# Reading a nanobody's interface with SepF

The starting design is a nanobody modelled against the cell division protein SepF from Fusobacterium, possibly just one domain of it.

Target sequence: MDCEIAFFKPERFEECLKYVGYLKENKYVHINLADVEENTKKRIMDFLSGAMFIQEGKIIYLGENIICTVPKNGKYFLEYENKLSKKDYPGSYDEEEEIIPIFRK

Starting nanobody: QVQLVESGGGLVQPGGSLRLSCAASGSISGISAMGWYRQAPGEQRESVASMFHNGFILYADSVKGRFTISRDNAKNTVALQMNSLKPEDTAVYYCHALQLQAGKGVEYWGQGTQVTVSS

Co-folded model of the target and the binder:
Amino acid sequence: MDCEIAFFKPERFEECLKYVGYLKENKYVHINLADVEENTKKRIMDFLSGAMFIQEGKIIYLGENIICTVPKNGKYFLEYENKLSKKDYPGSYDEEEEIIPIFRK
Amino acid sequence: QVQLVESGGGLVQPGGSLRLSCAASGSISGISAMGWYRQAPGEQRESVASMFHNGFILYADSVKGRFTISRDNAKNTVALQMNSLKPEDTAVYYCHALQLQAGKGVEYWGQGTQVTVSS
């Protein structure tokens, strides 16, 4: 189906792998993380952040459990983007949070 | 700080193969993705292949099916097998690592290795 934005509510990490493909197609991906366990939320956010960085996209925060990926050169307006703090980042914004390195055994 | 050391570049005929290798050292905890960029003269640097911690791989469309990225966790290395090389693959190839911390990214780059595909 031809669309500019896709809406998902994953339960498991593996469901998020396809979201990176939509970004390559210049689509926005709206993700409701409310049904995701906290450790899995962290894994999803780390994965998507890296994918967005590599593909020059962005993640915007729409609420405690709601994010949207923005493709390269994607346009959007978020009234309170300038008012959001680091503490509103779902599942991962703490200096003590574990970082999962590529060279794990 | 993270240090990246590339090897394996060189001169090859069209249709040939090369294998690039990149070893990471230093404060490598927190590297979440590692891979390769390339830059031809007068062009912008572009992503070629990236491997994530969970094994997910991104390839540029221009190299899909010809290039394969792999890793060796025991040696903290990634490798890029480049097959069916074309003149348009000629570029300096840079190893790249992305270190993420709560949405903040730090990039590390190798020195670059020349790959030349010419008759």

No experiment stands behind these structures or outcomes; all are predictions. Numbering runs sequentially along each chain, without an antibody numbering scheme. Target residues are introduced by "SepF", and all others are the binder's.

In CDR2, F52, F56 and L58 cover a greasy helical surface that includes SepF L17, V20, F47 and I54. In CDR3, L98 and E107 lean on SepF F53. Framework D61 forms a salt bridge with SepF K24, while CDR1 and nearby framework residues meet the target's tail at SepF I102 and F103.

Each round edits the best design so far, called the parent sequence.

## Round 1: A33I

Problem: A33 in CDR1 only grazes SepF I102. How does A33I alter predicted recognition of the target?

Solution: Recognition is essentially unchanged, and the parent sequence stays. Isoleucine reaches SepF G50 and I54, but L98 loses SepF G50, so the edit may simply trade one contact for another.

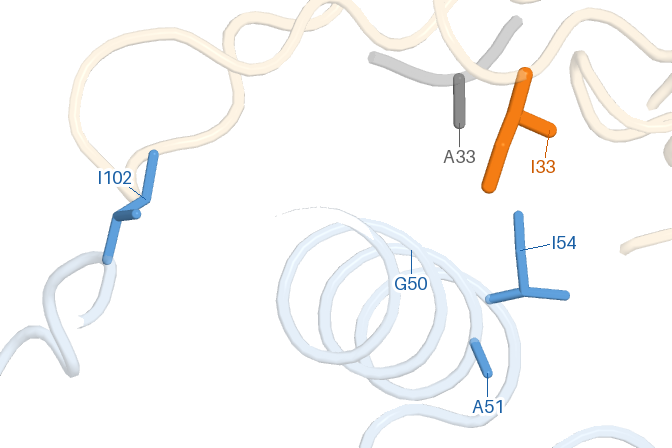
A33I beside SepF G50, A51, I54 and I102, with the old side chain gray, the new one orange and target residues blue. These views use one predicted model apiece and draw its polar contacts as dashes; the description keeps to bonds found in a majority of the models.

## Round 2: N54F

Problem: N54 in CDR2 rests against SepF F13. Does N54F hurt predicted binding?

Solution: No, binding is about the same, and the edit is dropped. The ring meets SepF F13, L17 and F47, and L100 gains SepF F53. However, F56 loses SepF V20 and L58 loses SepF Q55, which may cancel the gains.

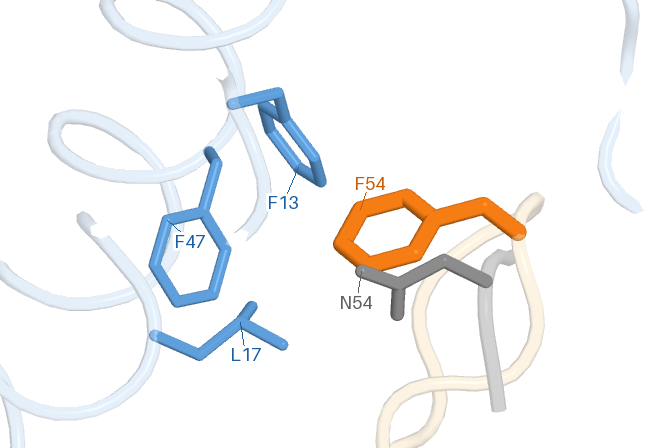
N54F with SepF F13, L17 and F47.

## Round 3: F56Y and L100V

Problem: F56 in CDR2 covers SepF L17, V20 and F47, while L100 in CDR3 skims SepF D46, S49, G50 and I99. After F56Y and L100V, does predicted binding go down?

Solution: No, it goes up, and both edits enter the parent sequence. Tyrosine keeps an aromatic ring on the same patch, and valine skims the same residues as leucine. The contacts neither explain the gain nor show which edit earns it.

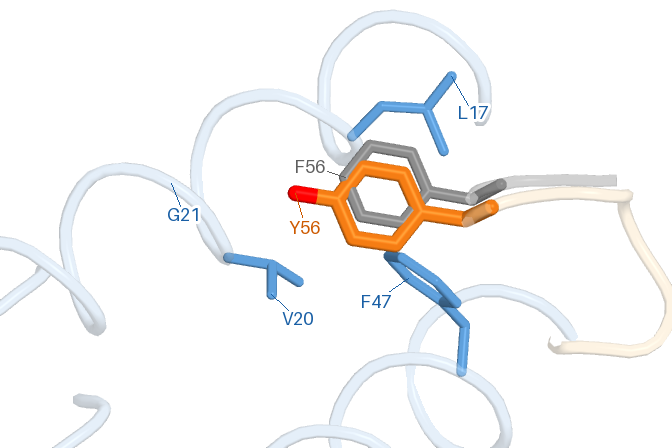
F56Y with SepF L17, V20, G21 and F47.

## Round 4: L98F

Problem: L98 in CDR3 nestles against SepF G50, F53 and I54. If we make L98F, do we lose predicted affinity?

Solution: Yes, it falls sharply, so leucine stays. The variant has no reliable modelled placement on the target. A rigid ring is probably too bulky for a spot so close against the helix.

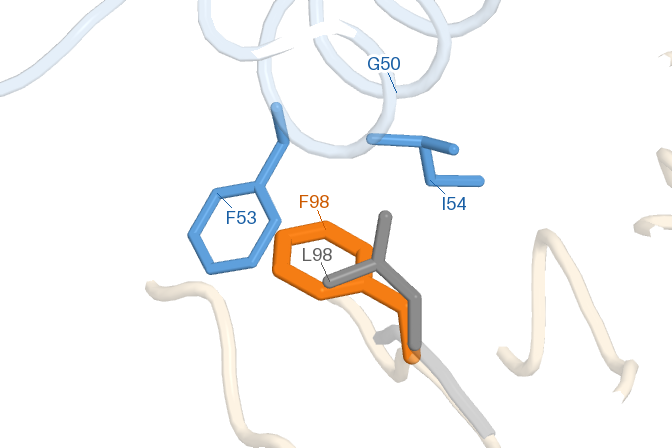
L98F laid onto the earlier design's pose, with SepF G50, F53 and I54.

## Round 5: V100H and A102W

Problem: In CDR3, V100 skims SepF D46, S49, G50 and I99, and A102 brushes SepF Y93. Where does the V100H and A102W variant land relative to the parent sequence in predicted binding?

Solution: Far below it, and neither edit is kept. Histidine meets SepF S49, and tryptophan spreads over SepF M45, Y61 and Y89 through Y93. Accommodating the larger rings may disturb the overall fit, though neither can be blamed alone.

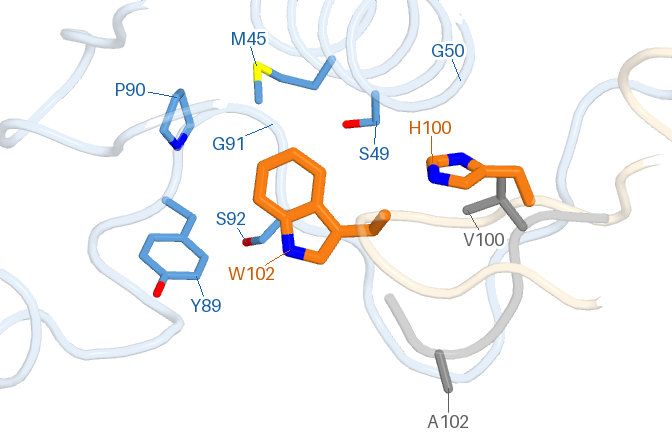
A102W and V100H, with the old binder laid onto the new pose, beside SepF M45, S49, G50 and Y89 through S92.

## Round 6: N54Y

Problem: N54 now touches SepF F13 and F47. What does N54Y do to predicted recognition?

Solution: Recognition worsens, so asparagine remains. Tyrosine keeps those neighbours and adds SepF R43, but the hold on the tail loosens. H53 loses SepF I100, N76 loses SepF F103, and R71 loses its hydrogen bond to the SepF I102 backbone. Since phenylalanine is tolerated, the extra hydroxyl may be the difficulty.

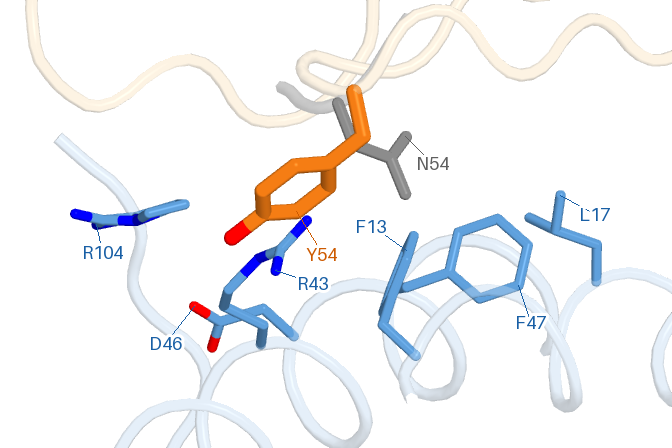
N54Y with SepF F13, L17, R43, D46, F47 and R104.

## Round 7: L58I, Q101R and A102N

Problem: L58 in CDR2 lies against SepF V20, I54 and Q55. In CDR3, Q101 grazes SepF I99 and A102 brushes SepF Y93. Do L58I, Q101R and A102N hurt predicted binding?

Solution: No, they help, and all are carried forward. I58 touches SepF V20, A51 and Q55. R101 lies along SepF Y93 and I99 and hydrogen bonds to the backbone of SepF D94, E95 and E97. N102 meets SepF S92 and Y93, bonding to the latter's backbone, and H53 gains SepF P101.

Polar side chains plausibly suit the exposed backbone of this acidic loop, but no edit is tested alone.

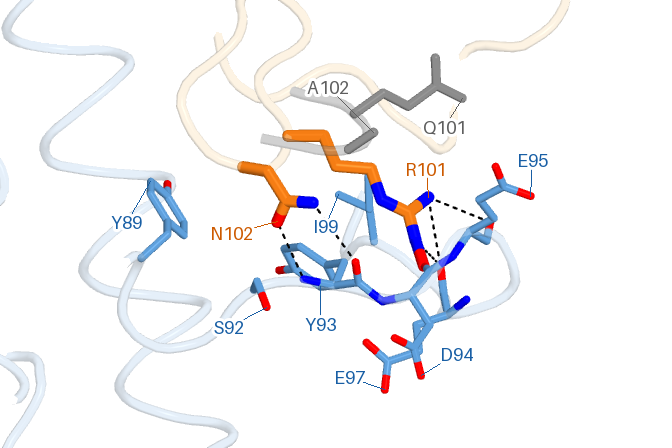
Q101R and A102N with SepF Y89, S92, Y93, D94, E95, E97 and I99.

## Round 8: F52N

Problem: F52 in CDR2 sits on SepF F47, G50, A51 and I54. Does predicted binding drop after F52N?

Solution: Yes, steeply, and the edit is discarded. No dependable binding arrangement emerges. The small SepF G50 and A51 probably leave a hollow that a ring fills, whereas a short, polar asparagine leaves it open.

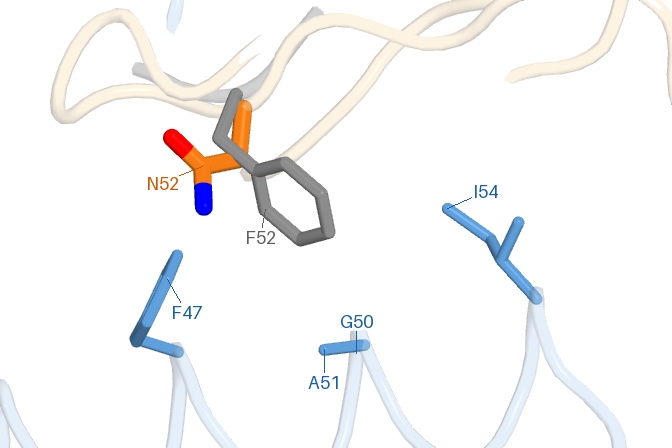
F52N laid onto the earlier design's pose, with SepF F47, G50, A51 and I54.

## Round 9: I28W, L98I and R101L

Problem: I28 in CDR1 brushes SepF P101 and F103, L98 meets SepF G50, F53 and I54, and R101 bonds to the acidic loop. Do I28W, L98I and R101L cost predicted affinity?

Solution: Yes, a great deal, and the parent sequence stands. The model cannot place this variant with confidence. Leucine cannot make arginine's side-chain hydrogen bonds, isoleucine changes the shape at 98, and tryptophan adds bulk. Any of these could be responsible.

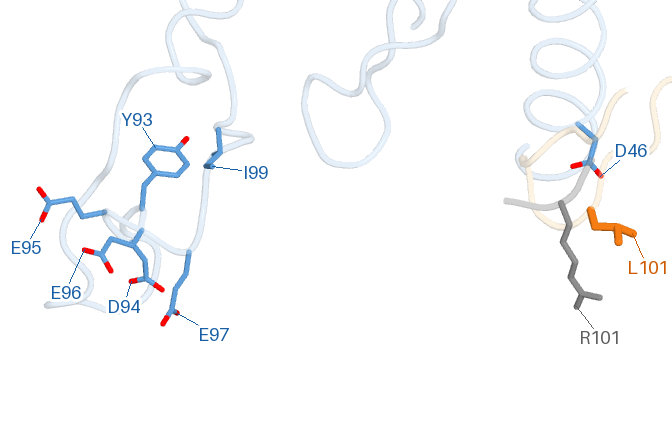
R101L with SepF D46, Y93 through E97, and I99.

## Round 10: A33W, M34N and I58Q

Problem: A33 grazes SepF I54 and I102, its CDR1 neighbour M34 rests on SepF I102 and F103, and I58 touches SepF V20, A51 and Q55. Where do A33W, M34N and I58Q put predicted binding relative to the parent sequence?

Solution: Far below it, so none is kept. W33 takes over SepF G50, A51 and I54 and also meets SepF F47, while F52 shifts toward SepF F13 and D46. N34 makes no lasting contact. Q58 keeps SepF V20 and hydrogen bonds to SepF Q55. Displacing F52 and releasing the tail are both plausible causes.

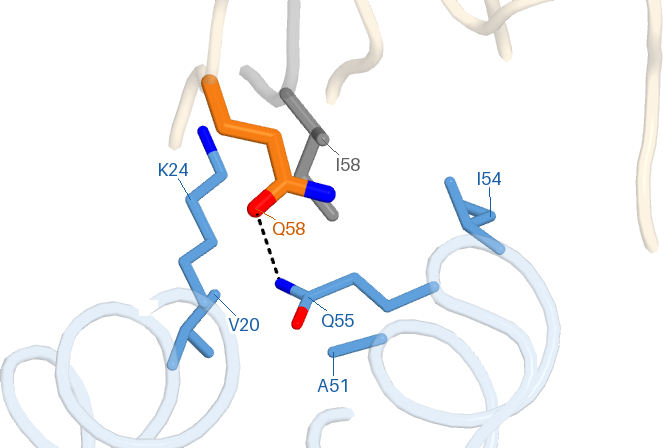
I58Q with SepF V20, K24, A51, I54 and Q55.

## Round 11: G105V

Problem: G105 in CDR3 has no stable contact with the target. How does G105V alter predicted recognition?

Solution: Recognition improves, and V105 joins the parent sequence. Valine settles against SepF F53 and V100 gains SepF D46, although S50 loses SepF I54 and R101 loses SepF I99. Covering the aromatic ring probably helps, and replacing glycine may also stiffen CDR3.

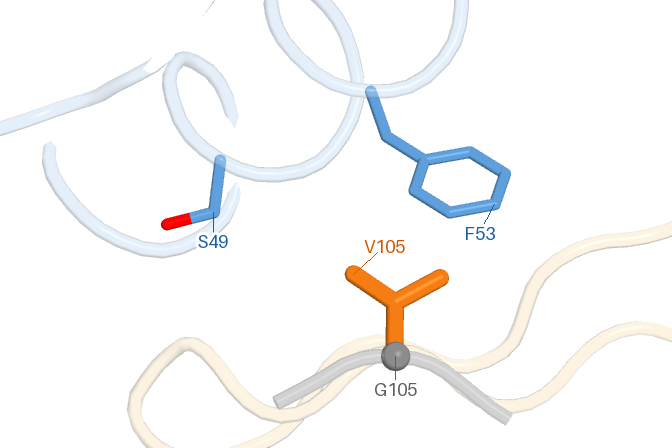
G105V with SepF S49 and F53.

## Round 12: K104R

Problem: K104 in CDR3 sits near the likewise positive SepF K86. Does K104R harm predicted binding?

Solution: No, binding is essentially unchanged, and lysine stays. Arginine finds no steady partner. It leaves the close approach to SepF K86 but keeps the positive charge, so perhaps little changes electrostatically.

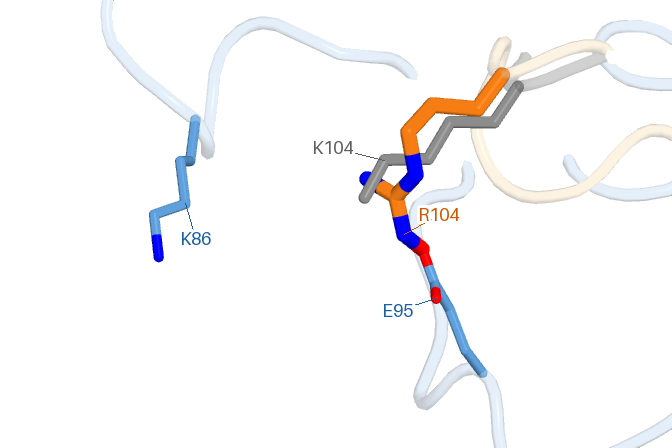
K104R with SepF K86 and E95.

## Round 13: V105H

Problem: V105 leans on SepF F53. After V105H, does predicted binding go down?

Solution: No, it stays about level, and valine is retained. Histidine still covers SepF F53 and hydrogen bonds to the side chain and backbone of SepF S49. S50 regains SepF I54, and R101 regains SepF I99. The new bonds may only repay the cost of taking polar groups out of water.

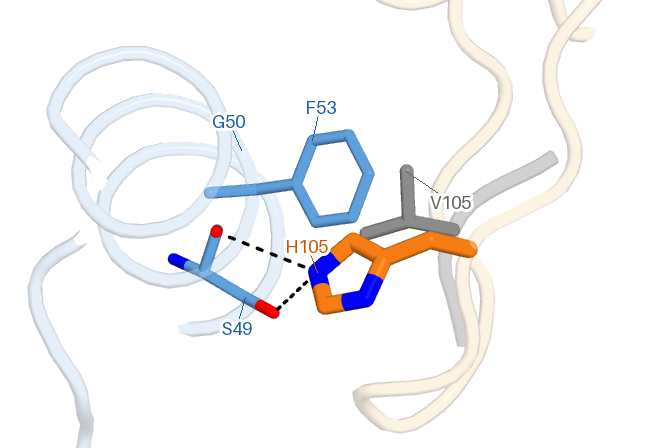
V105H with SepF S49, G50 and F53.

## Round 14: A33Y

Problem: A33 now makes no persistent target contact. If we make A33Y, do we lose predicted affinity?

Solution: Yes, it falls sharply, so alanine stays. Tyrosine reaches SepF I54 and R101 regains SepF I99. But F52 loses SepF I54, I58 loses SepF A51, and Y59 loses its backbone hydrogen bond to SepF K24. Isoleucine is tolerated here, so the larger ring seems to wedge CDR2 away from the helices.

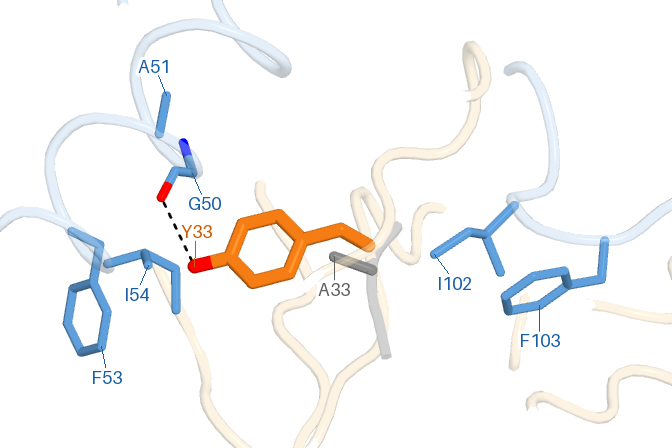
A33Y with SepF G50, A51, F53, I54, I102 and F103.

## Round 15: N54F

Problem: N54 touches SepF F13. Where does N54F land in predicted binding relative to the present parent sequence?

Solution: On par, and it is not adopted. The ring again meets SepF F13, L17 and F47. Y56 gains a hydrogen bond to the SepF L17 backbone, and the N102 backbone bonds to SepF Y93. These contacts do not explain the lack of benefit.

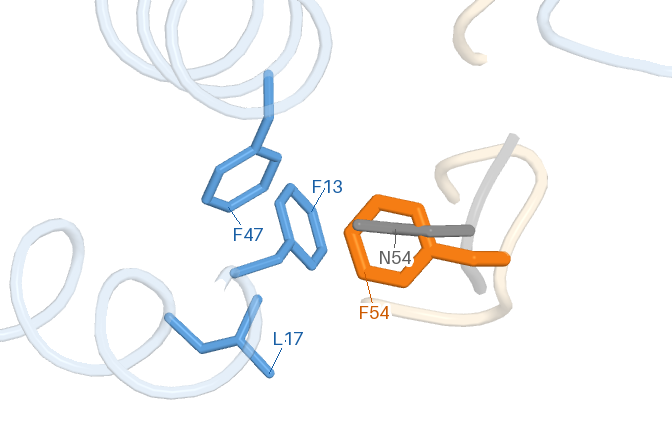
N54F with SepF F13, L17 and F47.

## Round 16: Y56V and L98N

Problem: Y56 covers SepF L17, V20 and F47, and L98 meets SepF G50, F53 and I54. How do Y56V and L98N alter predicted recognition?

Solution: Recognition worsens greatly, and both are rejected. The modelled placement becomes unreliable. Valine offers less surface than a ring, and asparagine brings a polar group to a greasy spot, so either could remove an anchor.

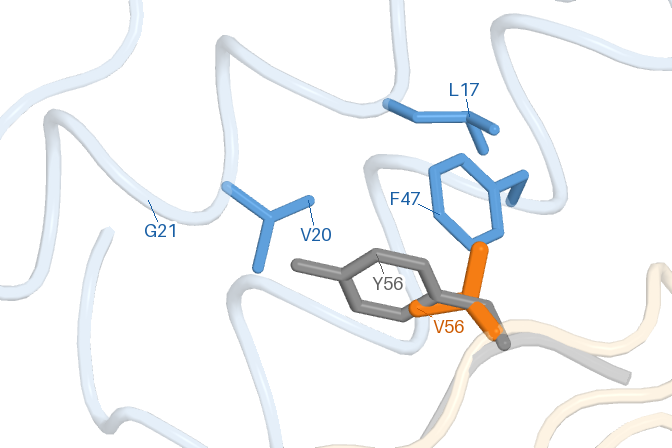
Y56V laid onto the earlier design's pose, with SepF L17, V20, G21 and F47.

## Round 17: H53N and E107Q

Problem: H53 in CDR2 rests on SepF P101 and I102, and E107 in CDR3 on SepF F53. Do H53N and E107Q hurt predicted binding?

Solution: No, binding barely moves, and the parent sequence stays. N53 touches SepF I100 and hydrogen bonds to its backbone, while Q107 keeps SepF F53. S50 regains SepF I54, and R101 regains SepF I99. Neither the ring at 53 nor the charge at 107 looks essential, unless their effects cancel.

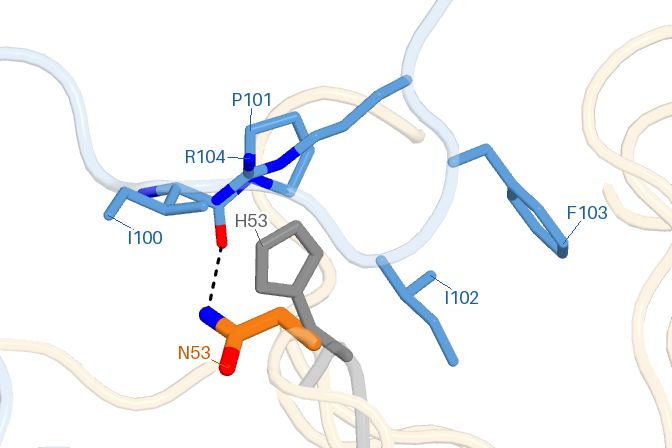
H53N with SepF I100 through R104.

## Round 18: N54Y

Problem: N54 still rests against SepF F13. Does predicted binding go down when N54Y is made in this parent sequence?

Solution: Yes, it goes down, and asparagine stays. Tyrosine touches only SepF F13, without phenylalanine's reach to SepF L17 and F47. Its hydroxyl may fit poorly here, though the contacts show no clear cause.

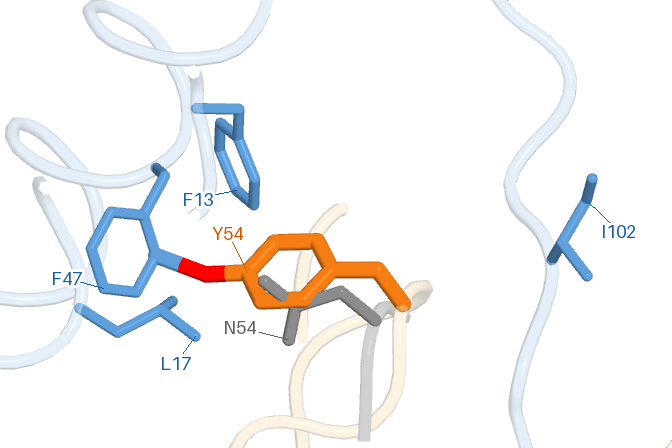
N54Y with SepF F13, L17, F47 and I102.

## What SepF wants from a binder

The best design comes from round 11 and carries F56Y, L58I, L100V, Q101R, A102N and G105V. Its predicted binding is far better than the start's, and its interface is modelled with confidence.

Final nanobody: QVQLVESGGGLVQPGGSLRLSCAASGSISGISAMGWYRQAPGEQRESVASMFHNGYIIYADSVKGRFTISRDNAKNTVALQMNSLKPEDTAVYYCHALQVRNGKVVEYWGQGTQVTVSS

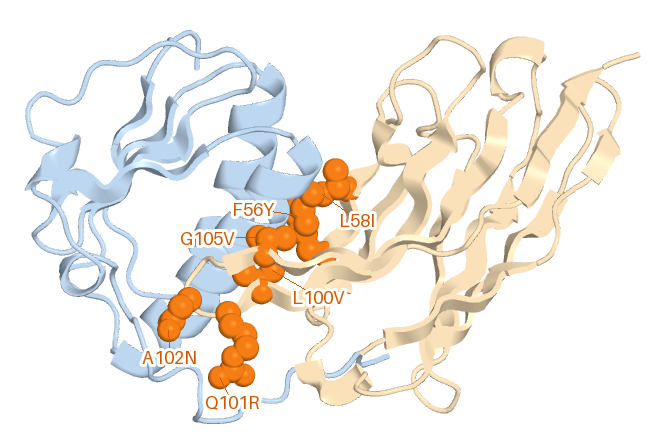
The whole final complex, with SepF pale blue, the binder pale orange and side chains that differ from the start as orange spheres.

The predictions favor a closely fitted hydrophobic core on the target's helices. F52 over SepF G50 and A51, and L98 beside SepF F53 and I54, have the clearest support. An aromatic residue at 56 and an aliphatic one at 58 extend that core, and valine or histidine at 105 covers SepF F53.

Around the core, the models favor polar partners for the target's loop backbone, here R101 and N102, although their benefit is only seen together with I58. The best design also keeps M34 against SepF F103, and Y59 and D61 bonded to SepF K24.

The predictions argue against large rings at 33, phenylalanine at 98, tyrosine at 54, a small polar residue at 52, and histidine at 100 paired with tryptophan at 102. Extra contacts alone do not ensure better predicted binding, especially when they displace the residues already holding the helices.